Nanobody variants against a bacterial 2Fe-2S ferredoxin

The target is a 2Fe-2S ferredoxin from bacteria, and the binder is a nanobody; residues are numbered sequentially along each chain.

Target sequence: MAKVTYITPSGNEVVVEDAIGNLMEIAREYDVEGIEGACSGCCSCATCHVRVKAEWLDKTGRATEAEQDLIDLESGTDERSRLSCQIEMSDELDGLVVEVAPF

Starting nanobody, the first template: QVQLVESGGGLVQAGGSLRLSCAASGYTSDFALQGWYRQAPGKERELVAGIALLYDRIYYADSVKGRFTISRDNAKNTVYLQMNSLKPEDTAVYYCAAISAHYPLEIYWGQGTQVTVSS

This is the structural model for those sequences.
């Protein structure tokens, strides 16, 4: 079982104690502000943008070239930017904290 | 398996035009991005133009804005790149590419087509 915390654009925290699935699916289930999943779960749009601190990158993995090219189409991204649909929760990610990027 | 087939490359004089085509087949889902990359000798491959699935967003590299136009014929699943006012610095191998709309994201590449712009 792994816990993830979302920090919403308004600054609120949403804590999910037994997170299962990718970060977009989890955020939709818990109605996390700022993650729409507009592609009906196809995991291809910037509306699922989160920021992951560098200390977690070895465990989440880094964006592939494909993911990075999609991220680069949007403004307001930086080196922490990931698509939430591309990060699967696992026990290695227990305690993960992600920031939901504003639209 | 996804297959991308480019056509339309060639030799053209500066100020001229070319139209590249890329037909896609063998896929089971939509693409998140379809577009064109290019790689000039001694340089890194760069995204030149793309059409994103969501919101029909269109991207152009700054170096080609106003000269190149990307379009898509959904019925033929074909993407076009109209290249006008070509310059010698546009000389490169142009690659059609598509990024899956599925996890994990993958890039599919065409074989490349040479575009040479002479002065």
């Amino acid at each position: 079982m792994a816990k993830v915390t979302y920090i919403t654009p308004s600054g609120n925290e949403v804590v999910v104690e037994d997170a299962i699935g990718n970060l977009m699916e989890i955020a939709r289930e818990y109605d996390v502000e700022g993650i729409e999943g507009a592609c009906s779960g196809c995991c291809s749009c910037a509306t699922c943008h989160v920021r992951v601190k560098a200390e977690w990158l070895d465990k989440t993995g880094r964006a592939t070239e494909a993911e990075q090219d999609l991220i680069d189409l949007e403004s307001g991204t930086d080196e922490r930017s990931r698509l939430s649909c591309q990060i699967e929760m696992s026990d290695e990610l227990d305690g993960l904290v992600v920031e939901v990027a504003p639209f | 398996q996804v297959q991308l087939v480019e056509s339309g490359g060639g030799l053209v004089q500066a100020g001229g035009s070319l139209r590249l085509s890329c037909a896609a087949s063998g896929y089971t889902s939509d693409f998140a991005l379809q577009g064109w990359y290019r790689q000039a000798p001694g340089k890194e491959r760069e995204l030149v133009a793309g059409i994103a699935l969501l919101y029909d967003r269109i991207y152009y590299a700054d170096s080609v804005k106003g000269r190149f136009t990307i379009s898509r014929d959904n019925a033929k699943n074909t993407v076009y790149l109209q290249m006008n006012s070509l310059k010698p610095e546009d000389t490169a191998v142009y690659y059609c590419a598509a990024i899956s709309a599925h996890y994990p994201l993958e890039i599919y590449w065409g074989q490349g087509t040479q575009v040479t712009v002479s002065s």

Every structure, contact and outcome below is computed by a structure prediction model, and no binding has been measured.

The first variant carries L54I/R57K/Y103T, two swaps in CDR2 and one in CDR3. It is predicted to be neutral, so the template stays as it is. In the template, L54 packs against the target's C45, R57 forms a salt bridge with E74, and Y103 lies against Q86. In the variant, I54 also reaches A38 and C39, K57 keeps the salt bridge and adds a side-chain H-bond to the backbone of L73, and T103 trades its packing for an H-bond to Q86. The likely reason for the small effect is that each new side chain still finds a suitable partner: lysine keeps arginine's positive charge, and threonine can hydrogen-bond to a polar glutamine.

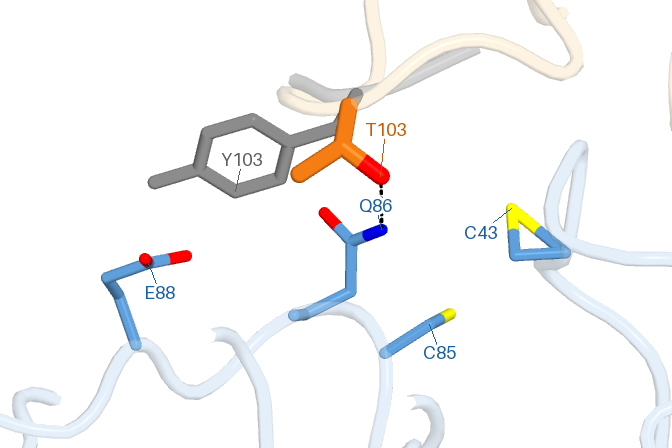
Close-up of the binder's Y103T swap, with the old side chain in gray, the new one in orange, and the target's C43, C85, Q86 and E88 in blue. Throughout, dashed lines are the polar contacts of just the one model drawn; only those that persist from model to model count as bonds in the text.

Next comes L54I/Y103P/L105E, again on the starting template. This combination is predicted to be deleterious and is not carried forward. In the template, the CDR3 residue L105 packs on the target's A66, E67, L70 and Q86, and its backbone H-bonds to Q86. The model finds no dependable placement for the variant, so its new contacts can't be read. L54I was tolerated in the previous variant, which shifts suspicion to the two CDR3 swaps without separating them. A plausible reason is that L105E puts a negative charge beside the target's own acidic E67 and greasy L70.

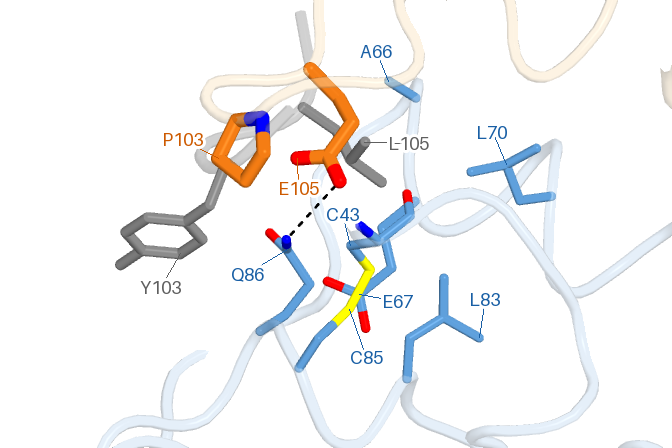
Close-up of the binder's Y103P and L105E swaps, with the target's A66, E67, L70 and Q86 among the residues drawn.

I99H/L105F changes two CDR3 residues that both face the target's helix. The pair is predicted to be deleterious, and the template is kept. I99 normally packs on A66 and L70, the same greasy patch that L105 shares. Once more the variant's pose is too uncertain to show what replaces those contacts. One possible reason is that histidine, more polar than isoleucine, is a poorer match for alanine and leucine, but the two swaps are not separated here.

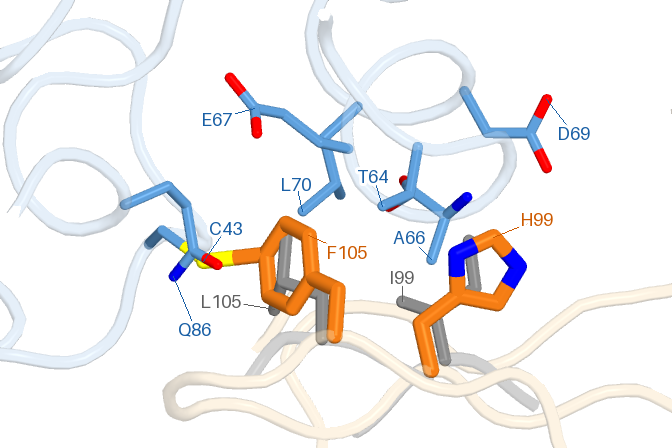
Close-up of the binder's I99H and L105F swaps, with the target's A66, E67, L70 and Q86 among the residues drawn.

L33S/Y103R pairs a CDR1 swap with a CDR3 swap. The variant is predicted to be deleterious, leaving the template unchanged. L33 has only light contact with the target's L70 and L73, while Y103 packs on Q86. The contacts don't explain the result, because the variant has no reliable pose. Serine is smaller and more polar than leucine, so it may serve the two target leucines less well; whether that or the new arginine matters more stays open.

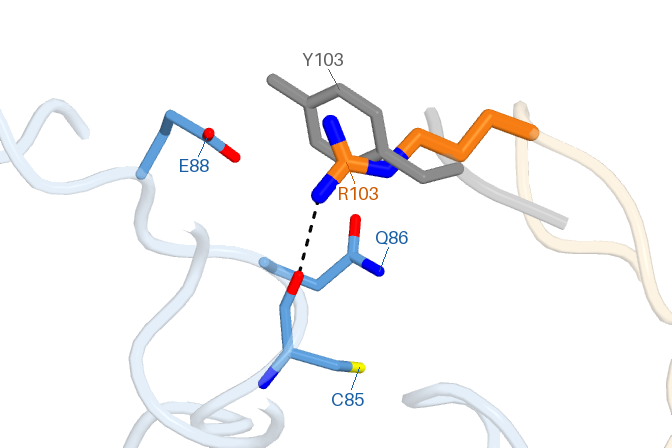
Close-up of the binder's Y103R swap, with the target's C85, Q86 and E88 drawn.

Three neighbours in CDR3 change together in Y103W/L105Y/E106D. The model predicts a deleterious effect, and the template stands. Y103 and L105 both lean on the target's Q86, and L105 also covers A66, E67 and L70; E106 has no steady contact with the target. The pose is unsettled, so no single swap can be blamed. The two larger aromatic side chains may be hard to fit side by side, though this is only an inference from their size.

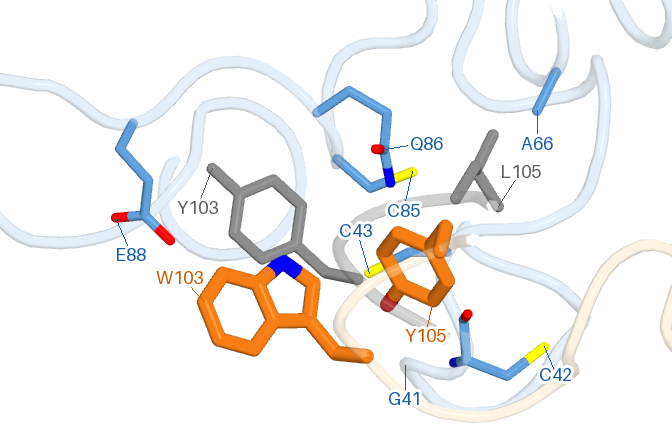
Close-up of the binder's Y103W and L105Y swaps laid onto the earlier design's pose, with the target's C43, A66, C85, Q86 and E88 among the residues drawn.

L54A/I107L trims a CDR2 side chain and reshapes one in CDR3. It is predicted to be neutral, and the template does not change. A54 still packs on the target's C45, as L54 does. L107 keeps its contact with E65 but loses the one I107 makes with A66. Both new residues remain nonpolar, which may be why so little changes; at position 54, the smaller alanine appears to be enough for this contact.

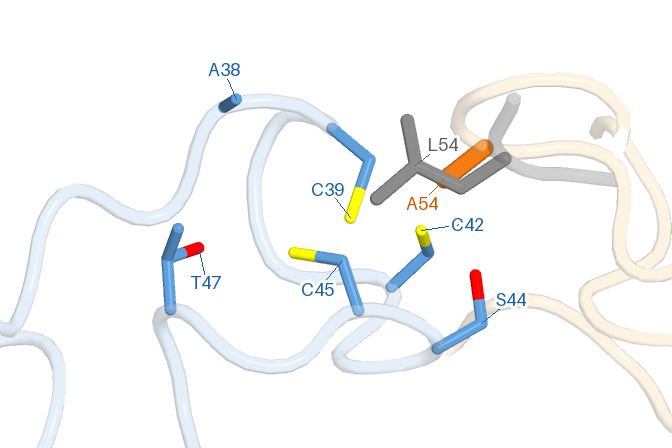
Close-up of the binder's L54A swap, with the target's A38, C39, C42, S44, C45 and T47 drawn.

A32D/Y59M/H102L touches all three CDRs. The combination is predicted to be deleterious, so the template is retained. A32 in CDR1 packs on the target's S44 and L70, Y59 in CDR2 packs on L73, and H102 in CDR3 makes no steady contact. The variant's placement is not trustworthy enough to trace the loss. A charged aspartate is a poor partner for L70, which offers one possible reason, but Y59M also removes an aromatic ring from L73 and the effects are not isolated.

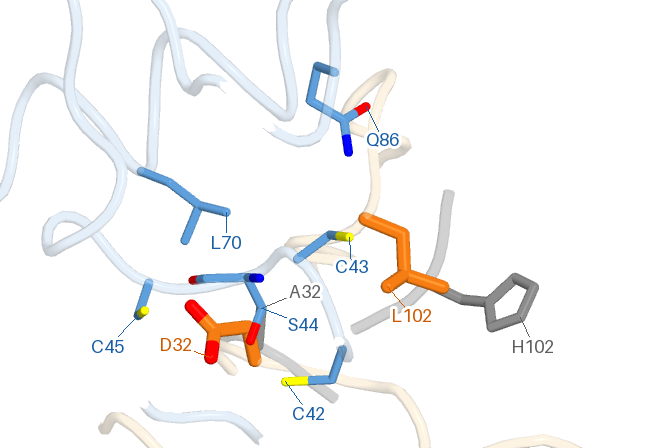
Close-up of the binder's A32D and H102L swaps laid onto the earlier design's pose, with the target's C43, S44, L70 and Q86 among the residues drawn.

L54V/L105F brings phenylalanine back to position 105, now beside a CDR2 swap. The predicted effect is neutral, and the template remains. F105 keeps all of L105's contacts, including the backbone H-bond to the target's Q86, and adds C43, L83 and C85. V54 spreads from C45 to A38 and C39, and the unchanged Y103 now packs on E88. The extra contacts bring no predicted gain, and nothing in them says why. The result does show that F105 can be tolerated, which makes I99H the stronger suspect in the earlier I99H/L105F pair.

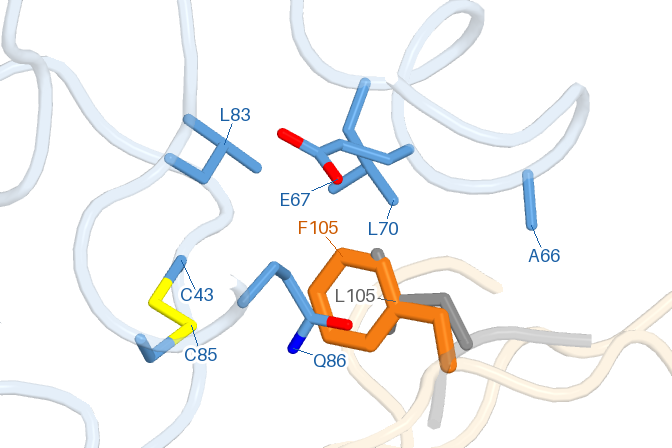
Close-up of the binder's L105F swap, with the target's C43, A66, E67, L70, L83, C85 and Q86 drawn.

L53S/Y103L/I107R mixes one CDR2 swap with two in CDR3. It is predicted to be neutral and is not carried forward. S53 loses L53's faint contact with the target's S44, and L103 makes only light contact with N22, C43, C85 and Q86. R107, by contrast, forms salt bridges with E65 and D69 while still packing on E65. Arginine's positive charge clearly suits these two acids, but any benefit may be offset by the other swaps.

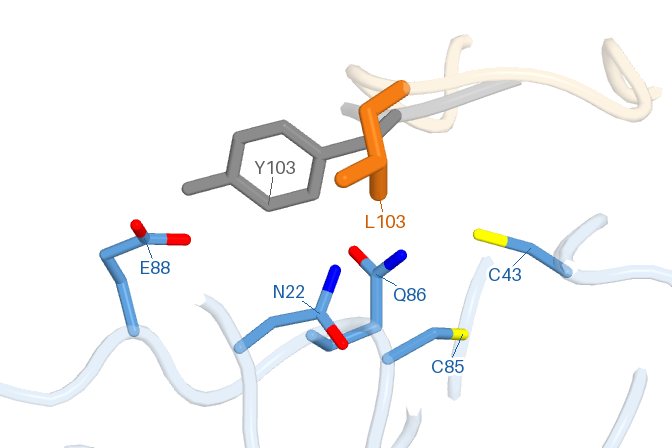
Close-up of the binder's Y103L swap, with the target's N22, C43, C85, Q86 and E88 drawn.

A101E/Y103M places two new side chains in CDR3. The model calls the pair neutral, and the template holds. A101 only grazes the target's C42, whereas E101 packs on it. M103 keeps the contact with Q86 and adds N22 and C85. Methionine is long and nonpolar, which may let it stand in for tyrosine here, yet the added contacts do not translate into a better prediction.

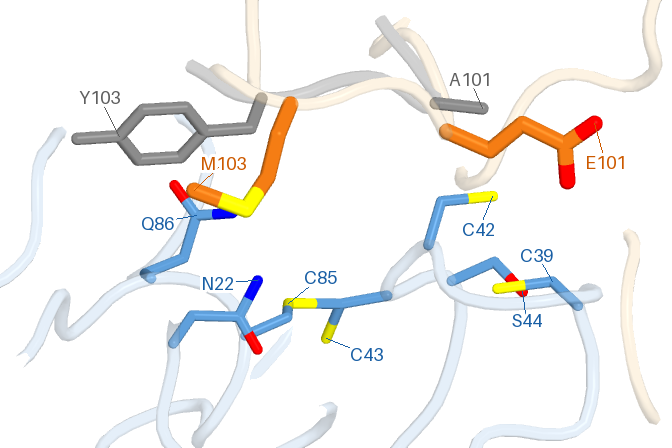
Close-up of the binder's A101E and Y103M swaps, with the target's N22, C42, C43, C85 and Q86 among the residues drawn.

I99Y/P104L alters the CDR3 residue over the target's helix and a proline further along the loop. It is predicted to be deleterious, and the template is unchanged. I99 packs on A66 and L70, while P104 makes slight contact with Q86. No firm pose emerges for the variant. Tyrosine is bulkier and more polar than isoleucine, so it may not fit the space over A66 and L70, but the loss of the proline could matter as well.

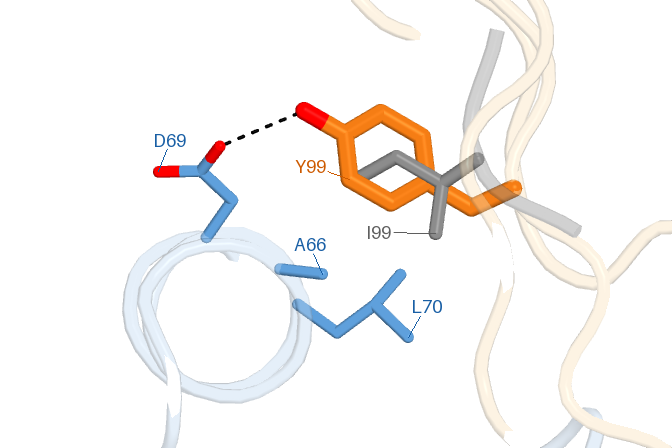
Close-up of the binder's I99Y swap, with the target's A66, D69 and L70 drawn.

Y103F/I107L makes two conservative changes in CDR3. Its predicted effect is neutral, and the template carries on. F103 packs on the target's Q86 just as Y103 does, so the tyrosine's hydroxyl seems to add little here. L107 makes only weak contact with E65 and A66, where I107 packs on both. Since leucine was also tolerated at 107 earlier, the nonpolar contact there does not appear critical.

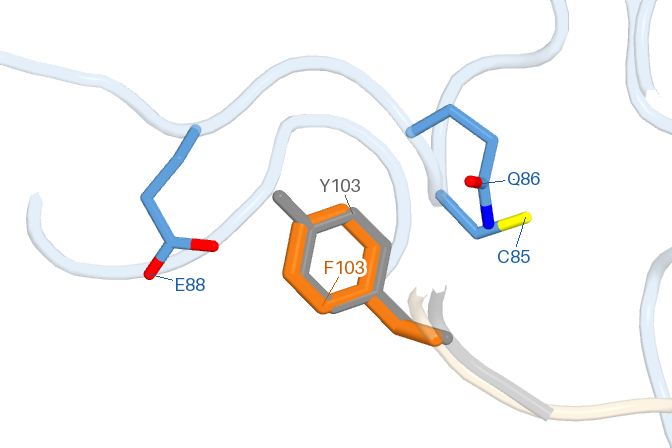
Close-up of the binder's Y103F swap, with the target's C85, Q86 and E88 drawn.

A32L/L53G enlarges a CDR1 side chain and removes one from CDR2. The variant is predicted to be neutral, so the same template continues. L32 packs on the target's S44 and L70, exactly the residues A32 touches, and G53 gives up only a faint brush with S44. With the contacts nearly the same, a small effect is unsurprising: position 32 accepts a larger nonpolar side chain, and position 53 contributes little.

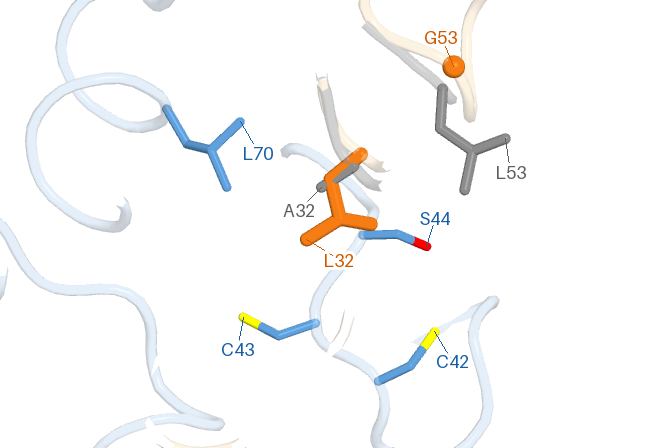
Close-up of the binder's A32L and L53G swaps, with the target's C42, C43, S44 and L70 drawn.

A52L/I107R joins a CDR2 swap to a CDR3 swap. It is predicted to be beneficial and becomes the new template. A52 only just meets the target's L73, but L52 packs on it. I107's packing on E65 and A66 gives way to salt bridges from R107 to E65 and D69, and the unchanged Y55 now packs on C45. A likely reason is better matching on both sides, leucine against leucine and positive against negative charge. I107R came without a gain in an earlier combination, so the credit cannot be assigned to either swap alone.

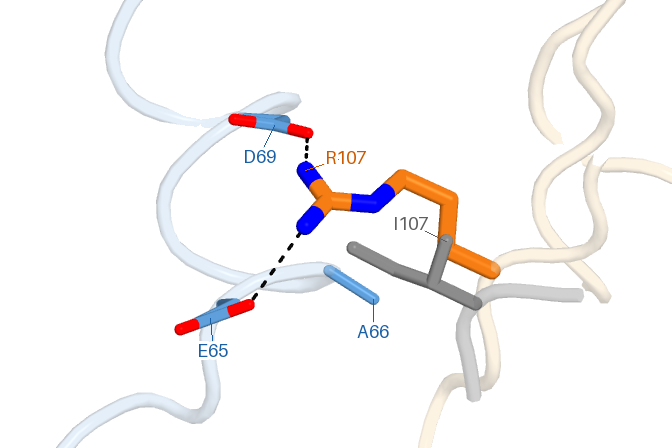
Close-up of the binder's I107R swap, with the target's E65, A66 and D69 drawn.

From this new template, L52I/Y55M changes two CDR2 residues. The outcome is predicted to be neutral, and the template with L52 and Y55 is kept. I52 packs on the target's L73 as L52 does. M55 stays on C45 but loses Y55's contact with A38. Isoleucine and leucine are similar in size and greasiness, which probably explains why the exchange at 52 costs little.

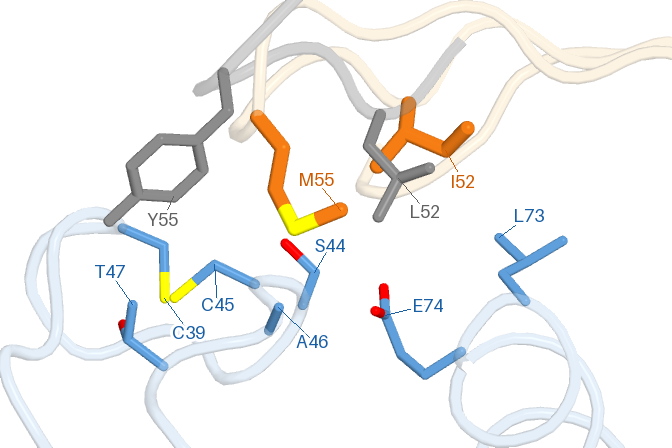
Close-up of the binder's L52I and Y55M swaps, with the target's C39, C45, L73 and E74 among the residues drawn.

A32S/Y55S/R57M weakens three contacts at once, one in CDR1 and two in CDR2. Even so, it is predicted to be neutral; the template is not replaced. S32 touches the target's C43, S44 and L70 only lightly, S55 loses its steady contacts, and M57 cannot keep R57's salt bridge with E74 because it has no charge. The unchanged A101 also lets go of C42. The contacts would suggest a loss, and they don't explain why the model sees none.

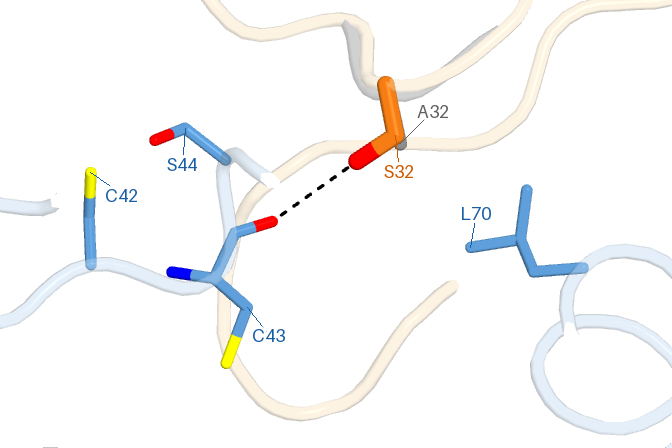
Close-up of the binder's A32S swap, with the target's C42, C43, S44 and L70 drawn.

A32G/L33I/Y59W works on two neighbours in CDR1 and one residue in CDR2. The prediction is deleterious, and the template is left alone. In the template, A32 packs on the target's S44 and L70, L33 on L70, and Y59 on L73. The variant's pose is not settled, so the responsible swap is unknown. Glycine has no side chain to cover L70, which may contribute, as may tryptophan's greater bulk at 59.

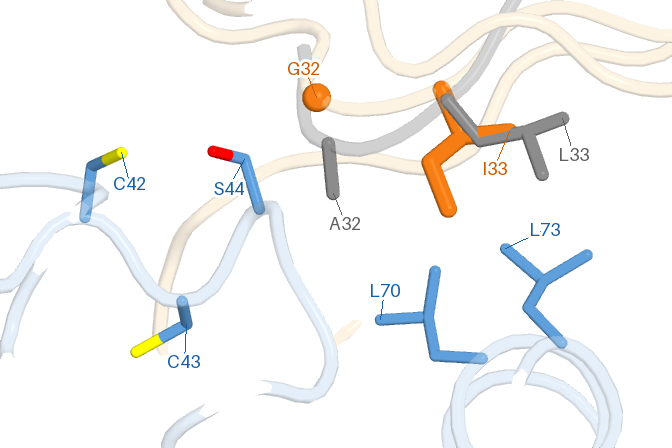
Close-up of the binder's A32G and L33I swaps, with the target's C42, C43, S44, L70 and L73 drawn.

A32I/A101Y/Y103M puts larger nonpolar or aromatic side chains at 32 and 101 and methionine at 103. The set is predicted to be beneficial, and it becomes the template. I32 keeps A32's contacts with the target's S44 and L70. Y101 goes well beyond A101's packing on C42: it also packs on G41, C43 and C85, and its side chain H-bonds to the backbone of G41. M103 packs on Q86, I87 and E88, and H102 gains a backbone H-bond to Q86. Y101's greater size and its hydroxyl plausibly help most, since related swaps at 32 and 103 were neutral in earlier combinations, but no variant isolates it.

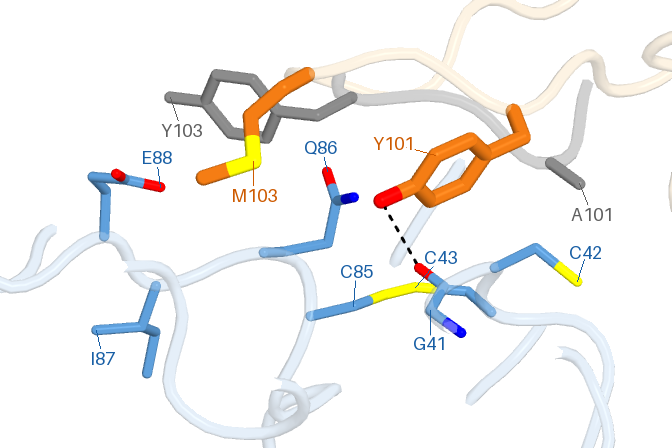
Close-up of the binder's A101Y and Y103M swaps, with the target's G41, C42, C43, C85, Q86, I87 and E88 drawn.

On that template, L33Y/Y55I moves a tyrosine into CDR1 and takes one out of CDR2. The pair is predicted to be strongly beneficial and replaces the template. Y33 packs on the target's L70 and L73, where L33 reaches only L70. I55 keeps just a faint touch on S44, giving up A38 and C45. Elsewhere, the unchanged Y59 now packs on and H-bonds to E74, and R107 adds packing on A66, while I32 loses S44 and the framework residue Y37 loses its contacts with D69. A larger aromatic side chain at 33 may cover the two leucines better. Y55 had already been replaced without a predicted loss, so Y33 is the likelier source of the gain, though the swaps are not tested apart.

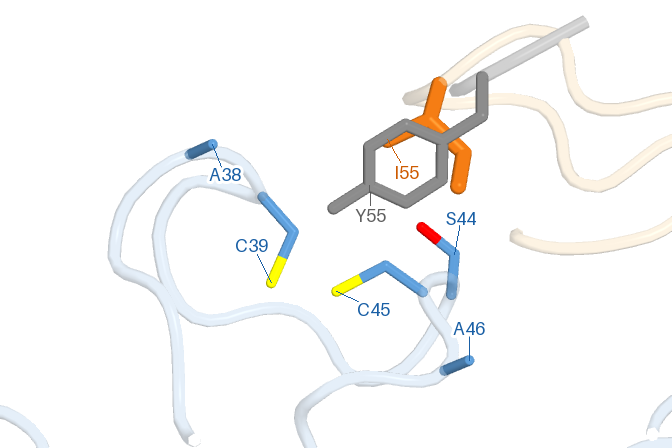
Close-up of the binder's Y55I swap, with the target's A38, C39, S44, C45 and A46 drawn.

This L33Y/Y55I variant is the best design overall, and it is predicted to be far better than the starting nanobody. It also carries A32I, A52L, A101Y, Y103M and I107R, and its modelled interface is held with moderate confidence.

Final nanobody sequence: QVQLVESGGGLVQAGGSLRLSCAASGYTSDFIYQGWYRQAPGKERELVAGILLLIDRIYYADSVKGRFTISRDNAKNTVYLQMNSLKPEDTAVYYCAAISYHMPLERYWGQGTQVTVSS

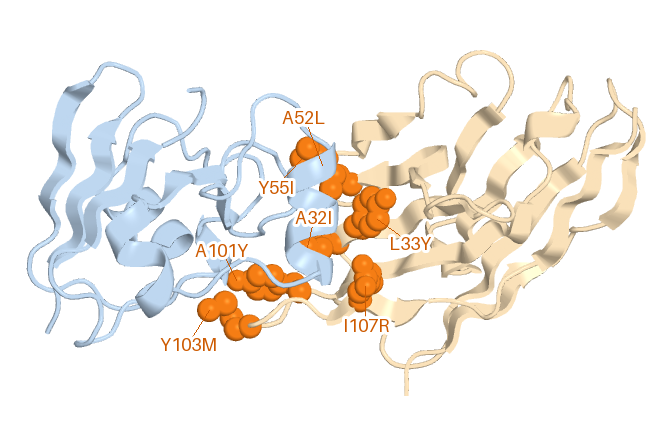
The whole final complex, with the target in pale blue, the binder in pale orange, and the side chains that differ from the start shown as orange spheres.

Taken together, the predictions favor a binder that covers the target's greasy helix face and answers the acids around it. On the helix, A66, L70 and L73 want nonpolar or aromatic partners: I99 over A66 and L70, L52 on L73, and Y33 across L70 and L73. Both polar replacements tried at 99, histidine and tyrosine, came in deleterious combinations, so isoleucine is the safer choice there. Position 105 favors leucine, with phenylalanine tolerated in one pairing; an acid beside E67 is best avoided, although L105E was never tested alone.

For the acids, the predictions favor R107 facing E65 and D69, with the caution that it appeared in both a neutral and a beneficial combination. R57 pairs with E74, but lysine and even methionine were tolerated there, so this salt bridge looks useful rather than essential. Y59 also meets E74 in the final design, and both of its replacements, methionine and tryptophan, came in deleterious sets, which argues for keeping the tyrosine.

Near the cysteine-rich loop, a large aromatic side chain at 101 looks favorable, with Y101 resting on C43 and C85. Beside it, position 103 accepts methionine, phenylalanine, leucine or threonine against Q86, while proline, arginine and tryptophan appeared only in deleterious combinations. Position 32 is best kept small or nonpolar, since aspartate and glycine both came in deleterious sets. Positions 53, 54 and 55 tolerate varied side chains, so they leave room for change elsewhere. The firmest contacts to preserve are those of I99, L105 and Y59; the most promising additions are Y33, L52, Y101 and R107, each still awaiting a test on its own.